# Side-chain changes in a minibinder against GreA

The site on transcription elongation factor GreA posed a problem of mixed chemistry. Its helical surface carried isoleucines and small residues among long, charged glutamates and arginines, so a binder had to cover the nonpolar patches without stranding the polar groups beside them. All structures and outcomes described here were computed predictions, untested by experiment.

Target sequence: MTEKVKLTKTGYQKLQEELRDLIDNQRAEIKVQLAEARAQGDLSENADYDAARTRQAEVEGRIIEIEGILNWCEVIEDSPKNSKKIGLGSIVKIKIIASGEIETYMITGTTEADPIDNKISNICPLGMALIGKKVGDVVDVKTKVPYNVEVIEISINK

Starting binder, 65 residues: SEDEYDKVLEKLFEIAKKLGEKYEKMLEKFVGNFSESILSYLEDMDEEELKDFLKTLYEVMEKRQ

Here is the predicted structure of the unmutated complex.
């Protein structure tokens, strides 16, 4: 049995909000799109149908993922440490959800970025995704191959 | 309806088995996370739609690993 994902109340609520949007809005929109594409007749050569099916799988895959996290998480208290938001100068410990690997980065401006010292820019995909987040947040990093990270700890540069 | 969800799941695994072992393994990994909402959604699909769903879901979930 794998260790439970830890979420703050705020992190849990954010995932519930995303889940609600996926089910109430995005799934419903896709149902309409699929129905309209089917009404056109030739599904095997229908680019609108193919696009709608791809989006359907993306939405449903995210729903499955969120429901798995919410069903197997441990909700922890929001603390002053946990409520601090990531900003420029933050040192952030993250967990890659898929692998369980723990990584630590300092979020910097573009001119201060230094891969050797584990300093990432606030404008790179990971940096942009982390800005404004708090301990316990599960963050979707929007790269070519999207992945999820959990914010474990936030501190400041010493 | 509990019996209808069981039938949908049986149909999904039958289709996945025909499509290949990798689809069957994907279902085994994620079927425990299928809520009533996704099961009721899948219940309305015919066999061709379920096949398309499984294929595209596999592609999407592979990217997320």
């Amino acid at each position: 049995m794998t260790e439970k994902v830890k979420l703050t109340k705020t992190g849990y609520q954010k995932l519930q909000e995303e889940l609600r949007d996926l089910i109430d809005n995005q799934r419903a929109e896709i149902k309409v799109q699929l129905a309209e594409a089917r009404a056109q007749g030739d599904l095997s050569e229908n680019a609108d149908y193919d696009a709608a099916r791809t989006r359907q799988a993306e939405v449903e895959g995210r729903i499955i993922e969120i429901e798995g996290i919410l069903n197997w998480c441990e909700v922890i208290e929001d603390s002053p440490k946990n409520s601090k938001k990531i900003g420029l100068g933050s040192i952030v410990k993250i967990k890659i959800i898929a692998s369980g690997e723990i990584e630590t980065y300092m979020i910097t401006g573009t001119t201060e970025a230094d891969p050797i010292d584990n300093k990432i820019s606030n404008i790179c995909p990971l940096g942009m995704a982390l800005i404004g987040k708090k301990v316990g947040d599960v963050v979707d990093v929007k790269t070519k191959v999207p992945y999820n990270v959990e914010v474990i700890e936030i501190s400041i540069n010493k | 309806s509990e019996d209808e969800y069981d039938k949908v799941l049986e149909k999904l695994f039958e289709i996945a088995k025909k499509l290949g072992e990798k689809y069957e393994k994907m279902l085994e990994k994620f079927v425990g996370n299928f809520s009533e909402s996704i099961l009721s959604y899948l219940e309305d699909m015919d066999e061709e739609e379920l096949k398309d769903f499984l294929k595209t879901l596999y592609e999407v979930m592979e990217k997320r690993q």

Each mutant was made from the best design so far, called the parent, and compared with it.

## Tyrosine in place of Phe34, glutamate in place of Ser35, valine in place of Ile38

This form of the binder was predicted to grip the target about as tightly as the parent. Binder Phe34 and Ile38 had rested against target Ile64, and neither replacement kept that contact. In the loop, Glu35 gave up serine's hydrogen bond to target Glu67 and brought a like charge near it, but met target Ile23 and formed a salt bridge with target Arg27. Gains and losses may have cancelled, and the parent stayed.

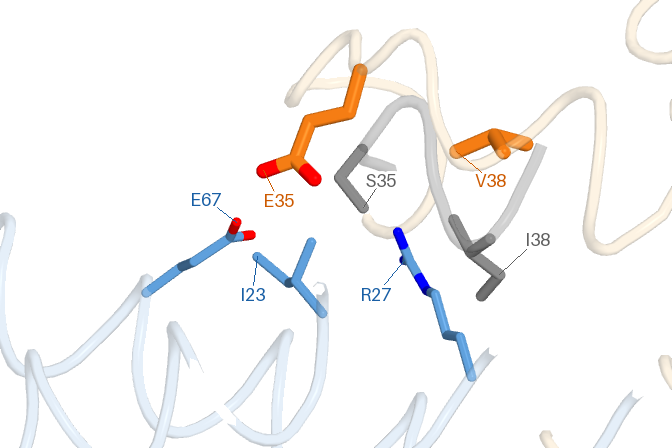
Glutamate in place of Ser35 and valine in place of Ile38, with the old binder laid onto the new pose, old side chains gray, new ones orange, and target Ile23, Arg27 and Glu67 blue. Dashes in these pictures mark polar contacts in a single prediction; the discussion ignores those that don't recur across predictions.

## Histidine in place of Ser37, valine in place of Leu57

The predicted effect on affinity was detrimental. In the parent, Ser37 on helix 3 hydrogen-bonded to target Arg27, and Leu57 on helix 4 lay against target Ile64. The mutant could not be placed reliably on the target, so its contacts were unknown and neither change could be singled out. Both were dropped.

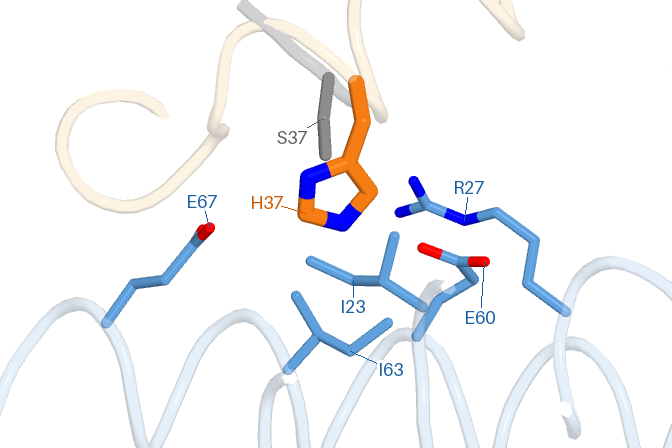
Histidine in place of Ser37, laid onto the parent's pose near target Ile23, Arg27 and Glu67.

## Tyrosine in place of Ser37

Against the parent, modelled binding was weaker. Serine's hydrogen bond to target Arg27 gave way to no dependable binding arrangement. Perhaps the surrounding binder structure could not accommodate a large ring, although there were no contacts to confirm this. The starting design remained the parent.

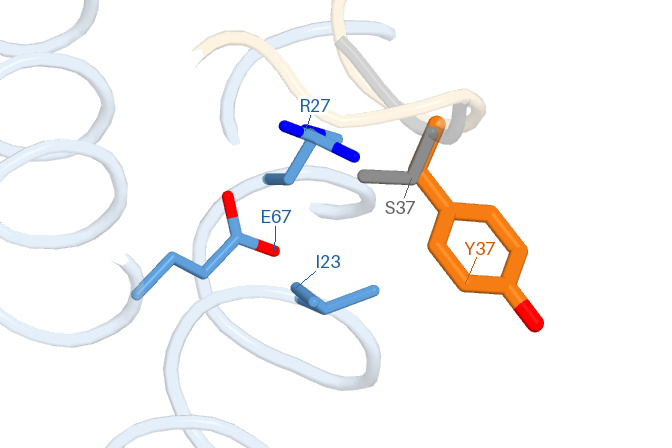
Tyrosine in place of Ser37, overlaid on the parent's pose beside target Ile23, Arg27 and Glu67.

## Tyrosine in place of Thr56

With this change, the binder was expected to bind more tightly. Thr56, on binder helix 4, had only grazed target Arg53 and Ala57. Tyrosine lay against target Asp50, Arg53 and Thr54 and hydrogen-bonded to Asp50. Its longer reach probably filled a gap, and a ring tipped with a hydroxyl suits such a polar patch. An unfavorable approach between binder Arg64 and target Arg62 also disappeared. Tyr56 was carried forward.

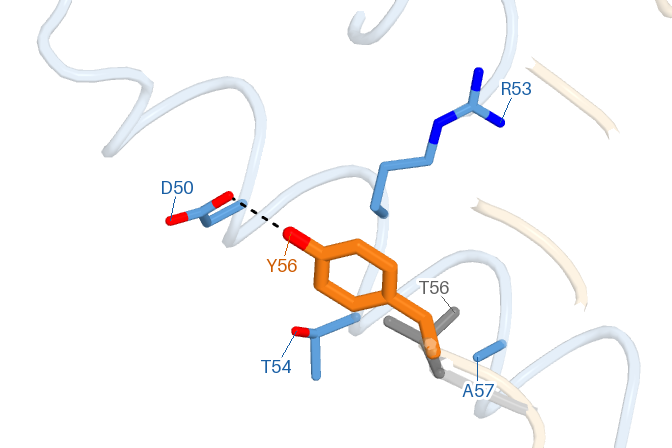
Tyrosine in place of Thr56, with target Asp50, Arg53, Thr54 and Ala57.

## Tyrosine in place of Ser37, on the Tyr56 parent

Should this change be made here, the prediction ran, recognition of the target would deteriorate sharply. Binder Ser37 had held target Arg27 through both backbone and side-chain hydrogen bonds, whereas the mutant found no trustworthy placement. The added contact on helix 4 evidently did not compensate, and the change was discarded.

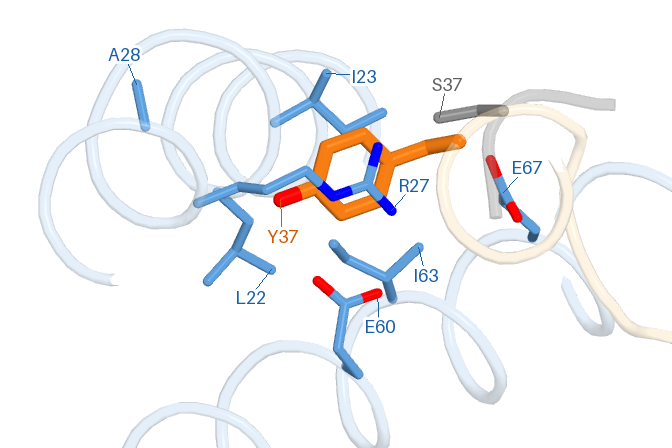
Tyrosine in place of Ser37, superimposed on the parent's pose among target Ile23, Arg27, Ile63 and Glu67.

## Histidine in place of Phe53

With histidine here, the prediction was that the binder might well bind more avidly. Phe53, on binder helix 4, had leaned on target Glu60. Histidine kept that contact and added target Gln56, while binder Leu57 gained contact with target Ala57. A smaller, polar ring plausibly suited glutamine and glutamate neighbors better than a hydrocarbon ring did. His53 joined the parent.

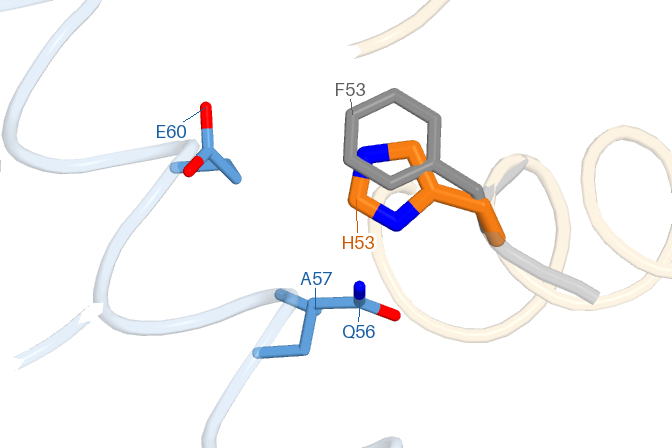
Histidine in place of Phe53, beside target Gln56, Ala57 and Glu60.

## Proline in place of Glu21, methionine in place of Phe34, threonine in place of Ile38

This form of the binder was computed to grip the target more tightly. Binder position 21, on helix 2, made no lasting target contact before or after. Met34 only brushed target Ile64 and Glu67, where phenylalanine had sat against Ile64. Thr38 exchanged isoleucine's contacts with target Ile63 and Ile64 for a hydrogen bond to target Arg27, and binder Tyr41 lost its packing against target Gln56.

The new hydrogen bond may have helped, but with so much packing lost, the contacts did not clearly explain the gain. All three changes were kept, with their separate effects unknown.

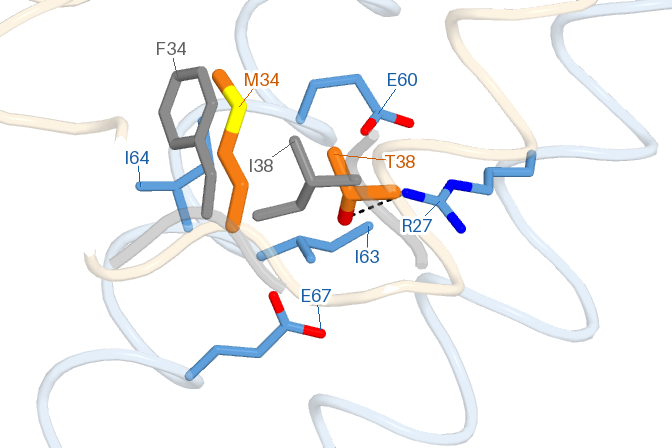
Threonine in place of Ile38 and methionine in place of Phe34, with target Arg27, Ile63, Ile64 and Glu67.

## Tyrosine in place of Ser37, on the Thr38 parent

The expected effect on affinity was unfavorable. This time the ring could be placed, against target Ile23, and a backbone hydrogen bond linked the residue to target Arg27. Serine's side-chain bond to that arginine was gone, however, and the new packing apparently did not repay the cost in this setting. Ser37 was retained.

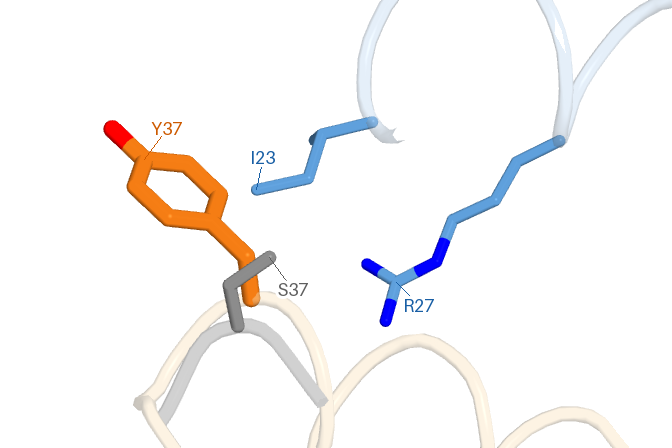
Tyrosine in place of Ser37, next to target Ile23 and Arg27.

## Glycine in place of Ser35, tyrosine in place of Ser37

Compared with the parent, predicted binding was stronger. Binder Gly35 hydrogen-bonded to target Glu67 through its backbone, where serine had used its side chain. Tyr37 now lay against target Leu19, Ile23 and Glu67, with backbone hydrogen bonds to Arg27 and Glu67. Nearby, binder Gly32 gained a backbone hydrogen bond to target Trp72, and binder Asn33 met target Ile64 and bonded backbone to backbone with target Gly68. Contacts from binder Phe30, Thr38 and Glu49 to target Ile64, Arg27 and Arg53, respectively, were lost.

Tyrosine alone had fared worse on this same parent, so its effect seemed to depend on the loop. Glycine can adopt backbone angles that are costly for serine, and may have let loop and ring settle together. It was never tried alone, and both changes were carried forward.

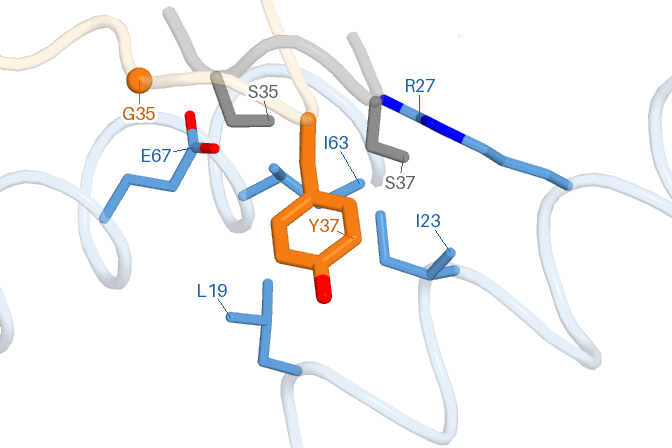
Tyrosine in place of Ser37 and glycine in place of Ser35, with target Leu19, Ile23, Arg27 and Glu67.

## Glutamine in place of Asn33, leucine in place of Val60

With these changes, the binder was expected to bind less tightly. Gln33 still touched target Ile64 and Gly68 but lost the backbone hydrogen bond to Gly68. Leu60 covered target Ala57 and Glu58, as valine had. Binder Glu36 lost its backbone bond to target Glu67, and binder Tyr37 and Tyr56 lost packing against target Glu67 and Thr54, respectively. Either longer side chain might have nudged the binder out of register. Neither was kept.

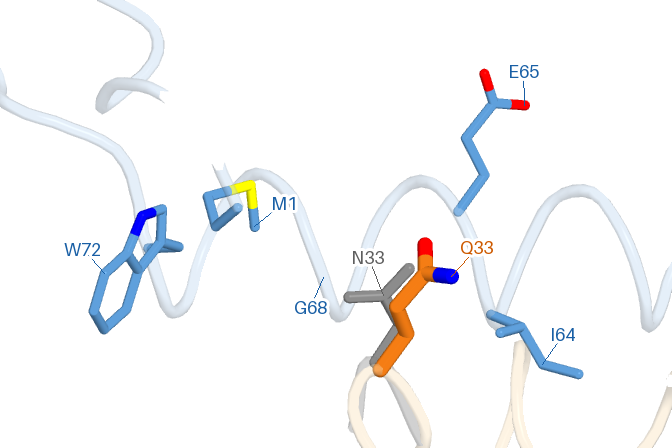
Glutamine in place of Asn33, near target Ile64, Gly68 and Trp72.

## Leucine in place of Glu36, arginine in place of Tyr41

Were these changes made, recognition of the target was predicted to deteriorate greatly. On binder helix 3, Glu36 had made a backbone hydrogen bond to target Glu67, while Tyr41 lay against target Arg27 and Glu60 and hydrogen-bonded to Gln56. No credible complex emerged for the mutant. Removing the ring and putting a positive charge near target Arg27 was one plausible cause, but the leucine could not be excluded. The parent stood.

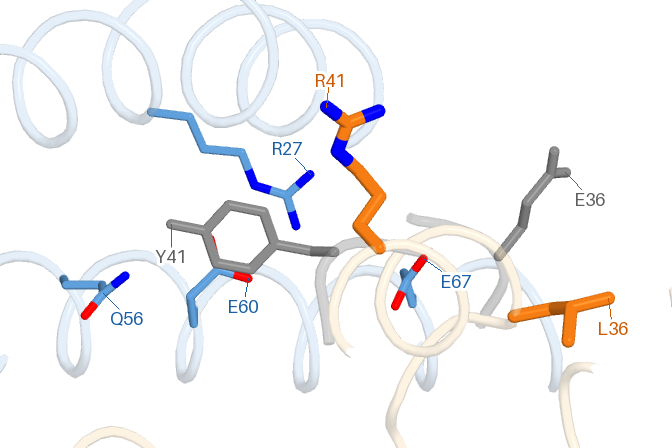
Arginine in place of Tyr41 and leucine in place of Glu36, laid onto the parent's pose with target Arg27, Gln56, Glu60 and Glu67.

## Isoleucine in place of Leu19

With this change, the modelling suggested, the binder might well bind much as before. Binder position 19 lay on helix 1 and had no persistent target contact with either residue. Elsewhere, target Ile64 gained contact with binder Phe30 and lost it with binder Asn33, apparently an even trade. The change was not adopted.

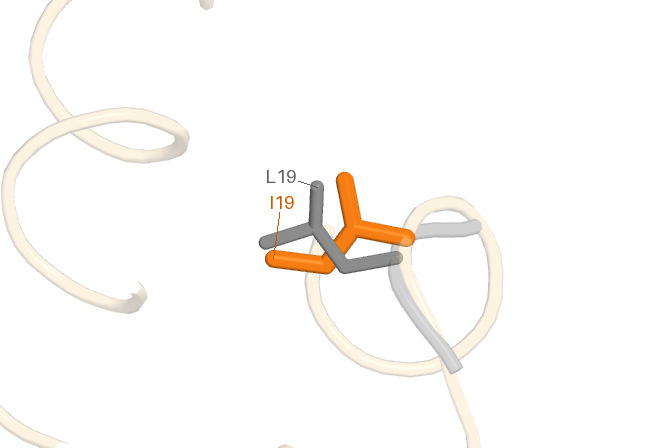
Isoleucine in place of binder Leu19, with no target residue close enough to draw.

## Proline in place of Gly32

The proline form of the binder was predicted to grip the target about as tightly as the parent. The backbone hydrogen bond from this helix 2 position to target Trp72 survived, although binder Asn33 slipped off target Ile64. A contact made by the main chain could presumably tolerate the new side chain. Gly32 stayed.

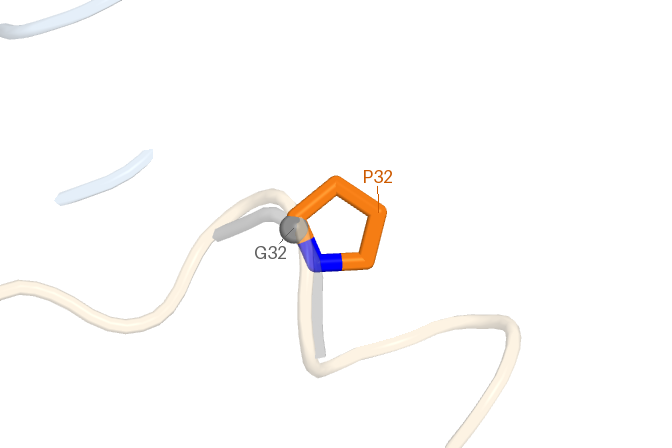
Proline in place of Gly32, with no target residue near enough to be shown.

## Aspartate in place of Asn33

No appreciable effect on affinity was expected. Aspartate kept both the packing and the backbone hydrogen bond with target Gly68, and binder Phe30 took over its contact with target Ile64. Being close to asparagine in size, aspartate may have preserved the local geometry despite its charge. The parent was unchanged.

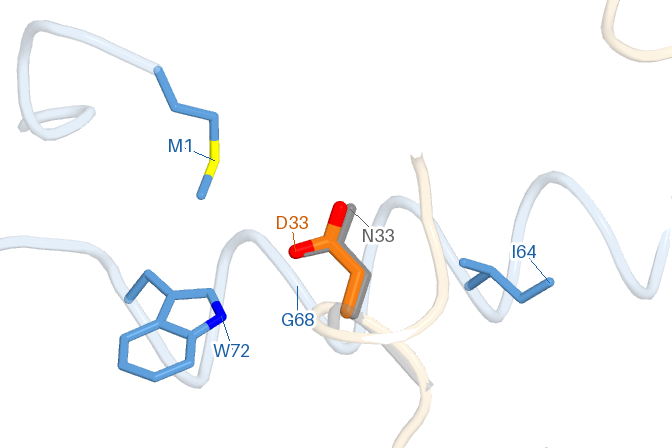
Aspartate in place of Asn33, beside target Ile64, Gly68 and Trp72.

## Arginine in place of Lys11

Set against the parent, computed binding was roughly equivalent. The change conserved a positive charge on binder helix 1, where neither residue engaged the target steadily. Binder Asn33 again lost contact with target Ile64, at no evident cost. Lys11 was retained.

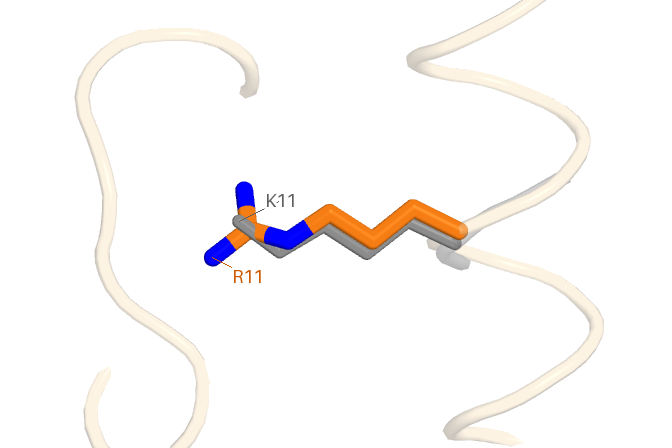
Arginine in place of Lys11, with no target residue within drawing range.

## Methionine in place of Phe30, aspartate in place of Asn33

With this pair, the binder was expected to bind about as tightly as before. On helix 2, Met30 settled against target Ile64, which phenylalanine had only skimmed, while Asp33 left Ile64 but kept its backbone bond to target Gly68. Binder Arg64 gained a salt bridge with target Glu65 and a hydrogen bond to the backbone of target Glu58, and binder Met61 lost contact with target Gly61. The contacts seemed merely redistributed, and the pair was set aside.

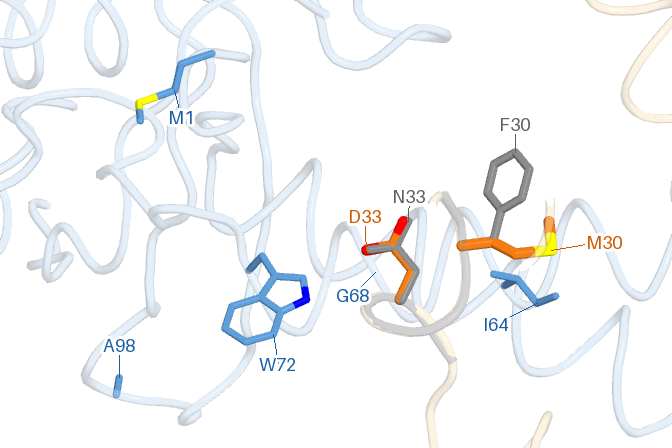
Aspartate in place of Asn33 and methionine in place of Phe30, with target Ile64, Gly68 and Trp72.

## Arginine in place of Lys17, methionine in place of Phe30

Should both changes be made, recognition was predicted to continue essentially unaltered. Binder position 17, on helix 1, held no stable target contact in either form. Met30 again lay more fully against target Ile64 than phenylalanine had, and binder Arg64 paired with target Glu65. The contacts did not explain why these additions brought no benefit, though exposed salt bridges often contribute little. Neither change was kept.

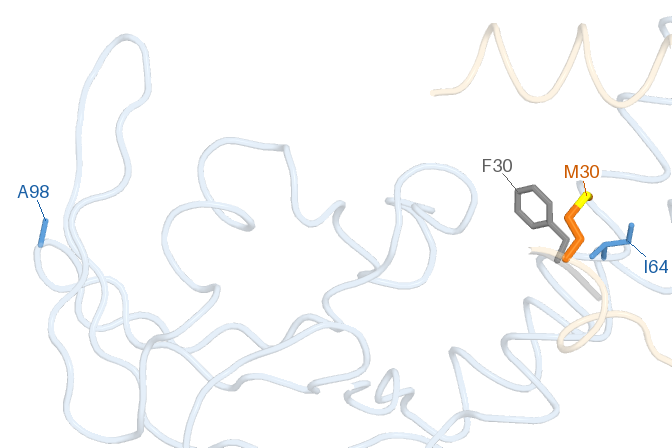
Methionine in place of Phe30, near target Ile64 and Ala98.

## The resulting design

The best design overall was the mutant that introduced Gly35 with Tyr37, which also inherited Pro21, Met34, Thr38, His53 and Tyr56. Its predicted binding was far better than that of the starting design, and its interface was modelled with confidence.

Final sequence: SEDEYDKVLEKLFEIAKKLGPKYEKMLEKFVGNMGEYTLSYLEDMDEEELKDHLKYLYEVMEKRQ

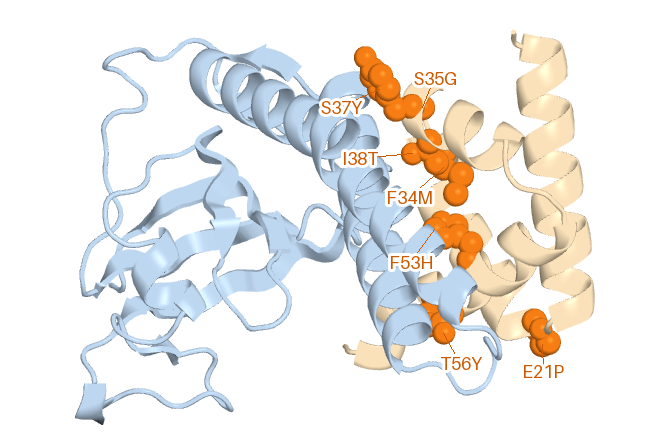
The whole final complex, with the target pale blue, the binder pale orange and the side chains that differ from the start as orange spheres.

## What the predictions favored against GreA

Along binder helix 4, the predictions favored rings with polar groups against the target's polar surface. Tyr56 covered target Asp50, Arg53 and Thr54, and His53 met target Gln56 and Glu60. Each was supported by a change made alone. Nonpolar binder Leu57, Val60 and Met61 lay over the small target residues Ala57 and Gly61, and binder Arg64 paired with target Glu58.

Around the start of helix 3, they favored a close backbone fit, with glycine at binder position 35 accompanying tyrosine at 37. That ring reached target Leu19 and Ile23, while backbone hydrogen bonds tied this stretch to target Arg27, Glu67, Gly68 and Trp72. Binder Met34 and Thr38 covered target Ile64, with the threonine also bonding to target Glu67, and binder Tyr41 spanned target Arg27, Gln56 and Glu60. Binder position 33 accepted a short polar side chain, either asparagine or aspartate.

The predictions disfavored a ring at binder position 37 while serine remained at 35. They also disfavored lengthening residues 33 and 60 together and, strongly, combining Leu36 with Arg41. Conservative changes on helix 1, methionine at 30 and proline at 32 were tolerated but offered no predicted gain.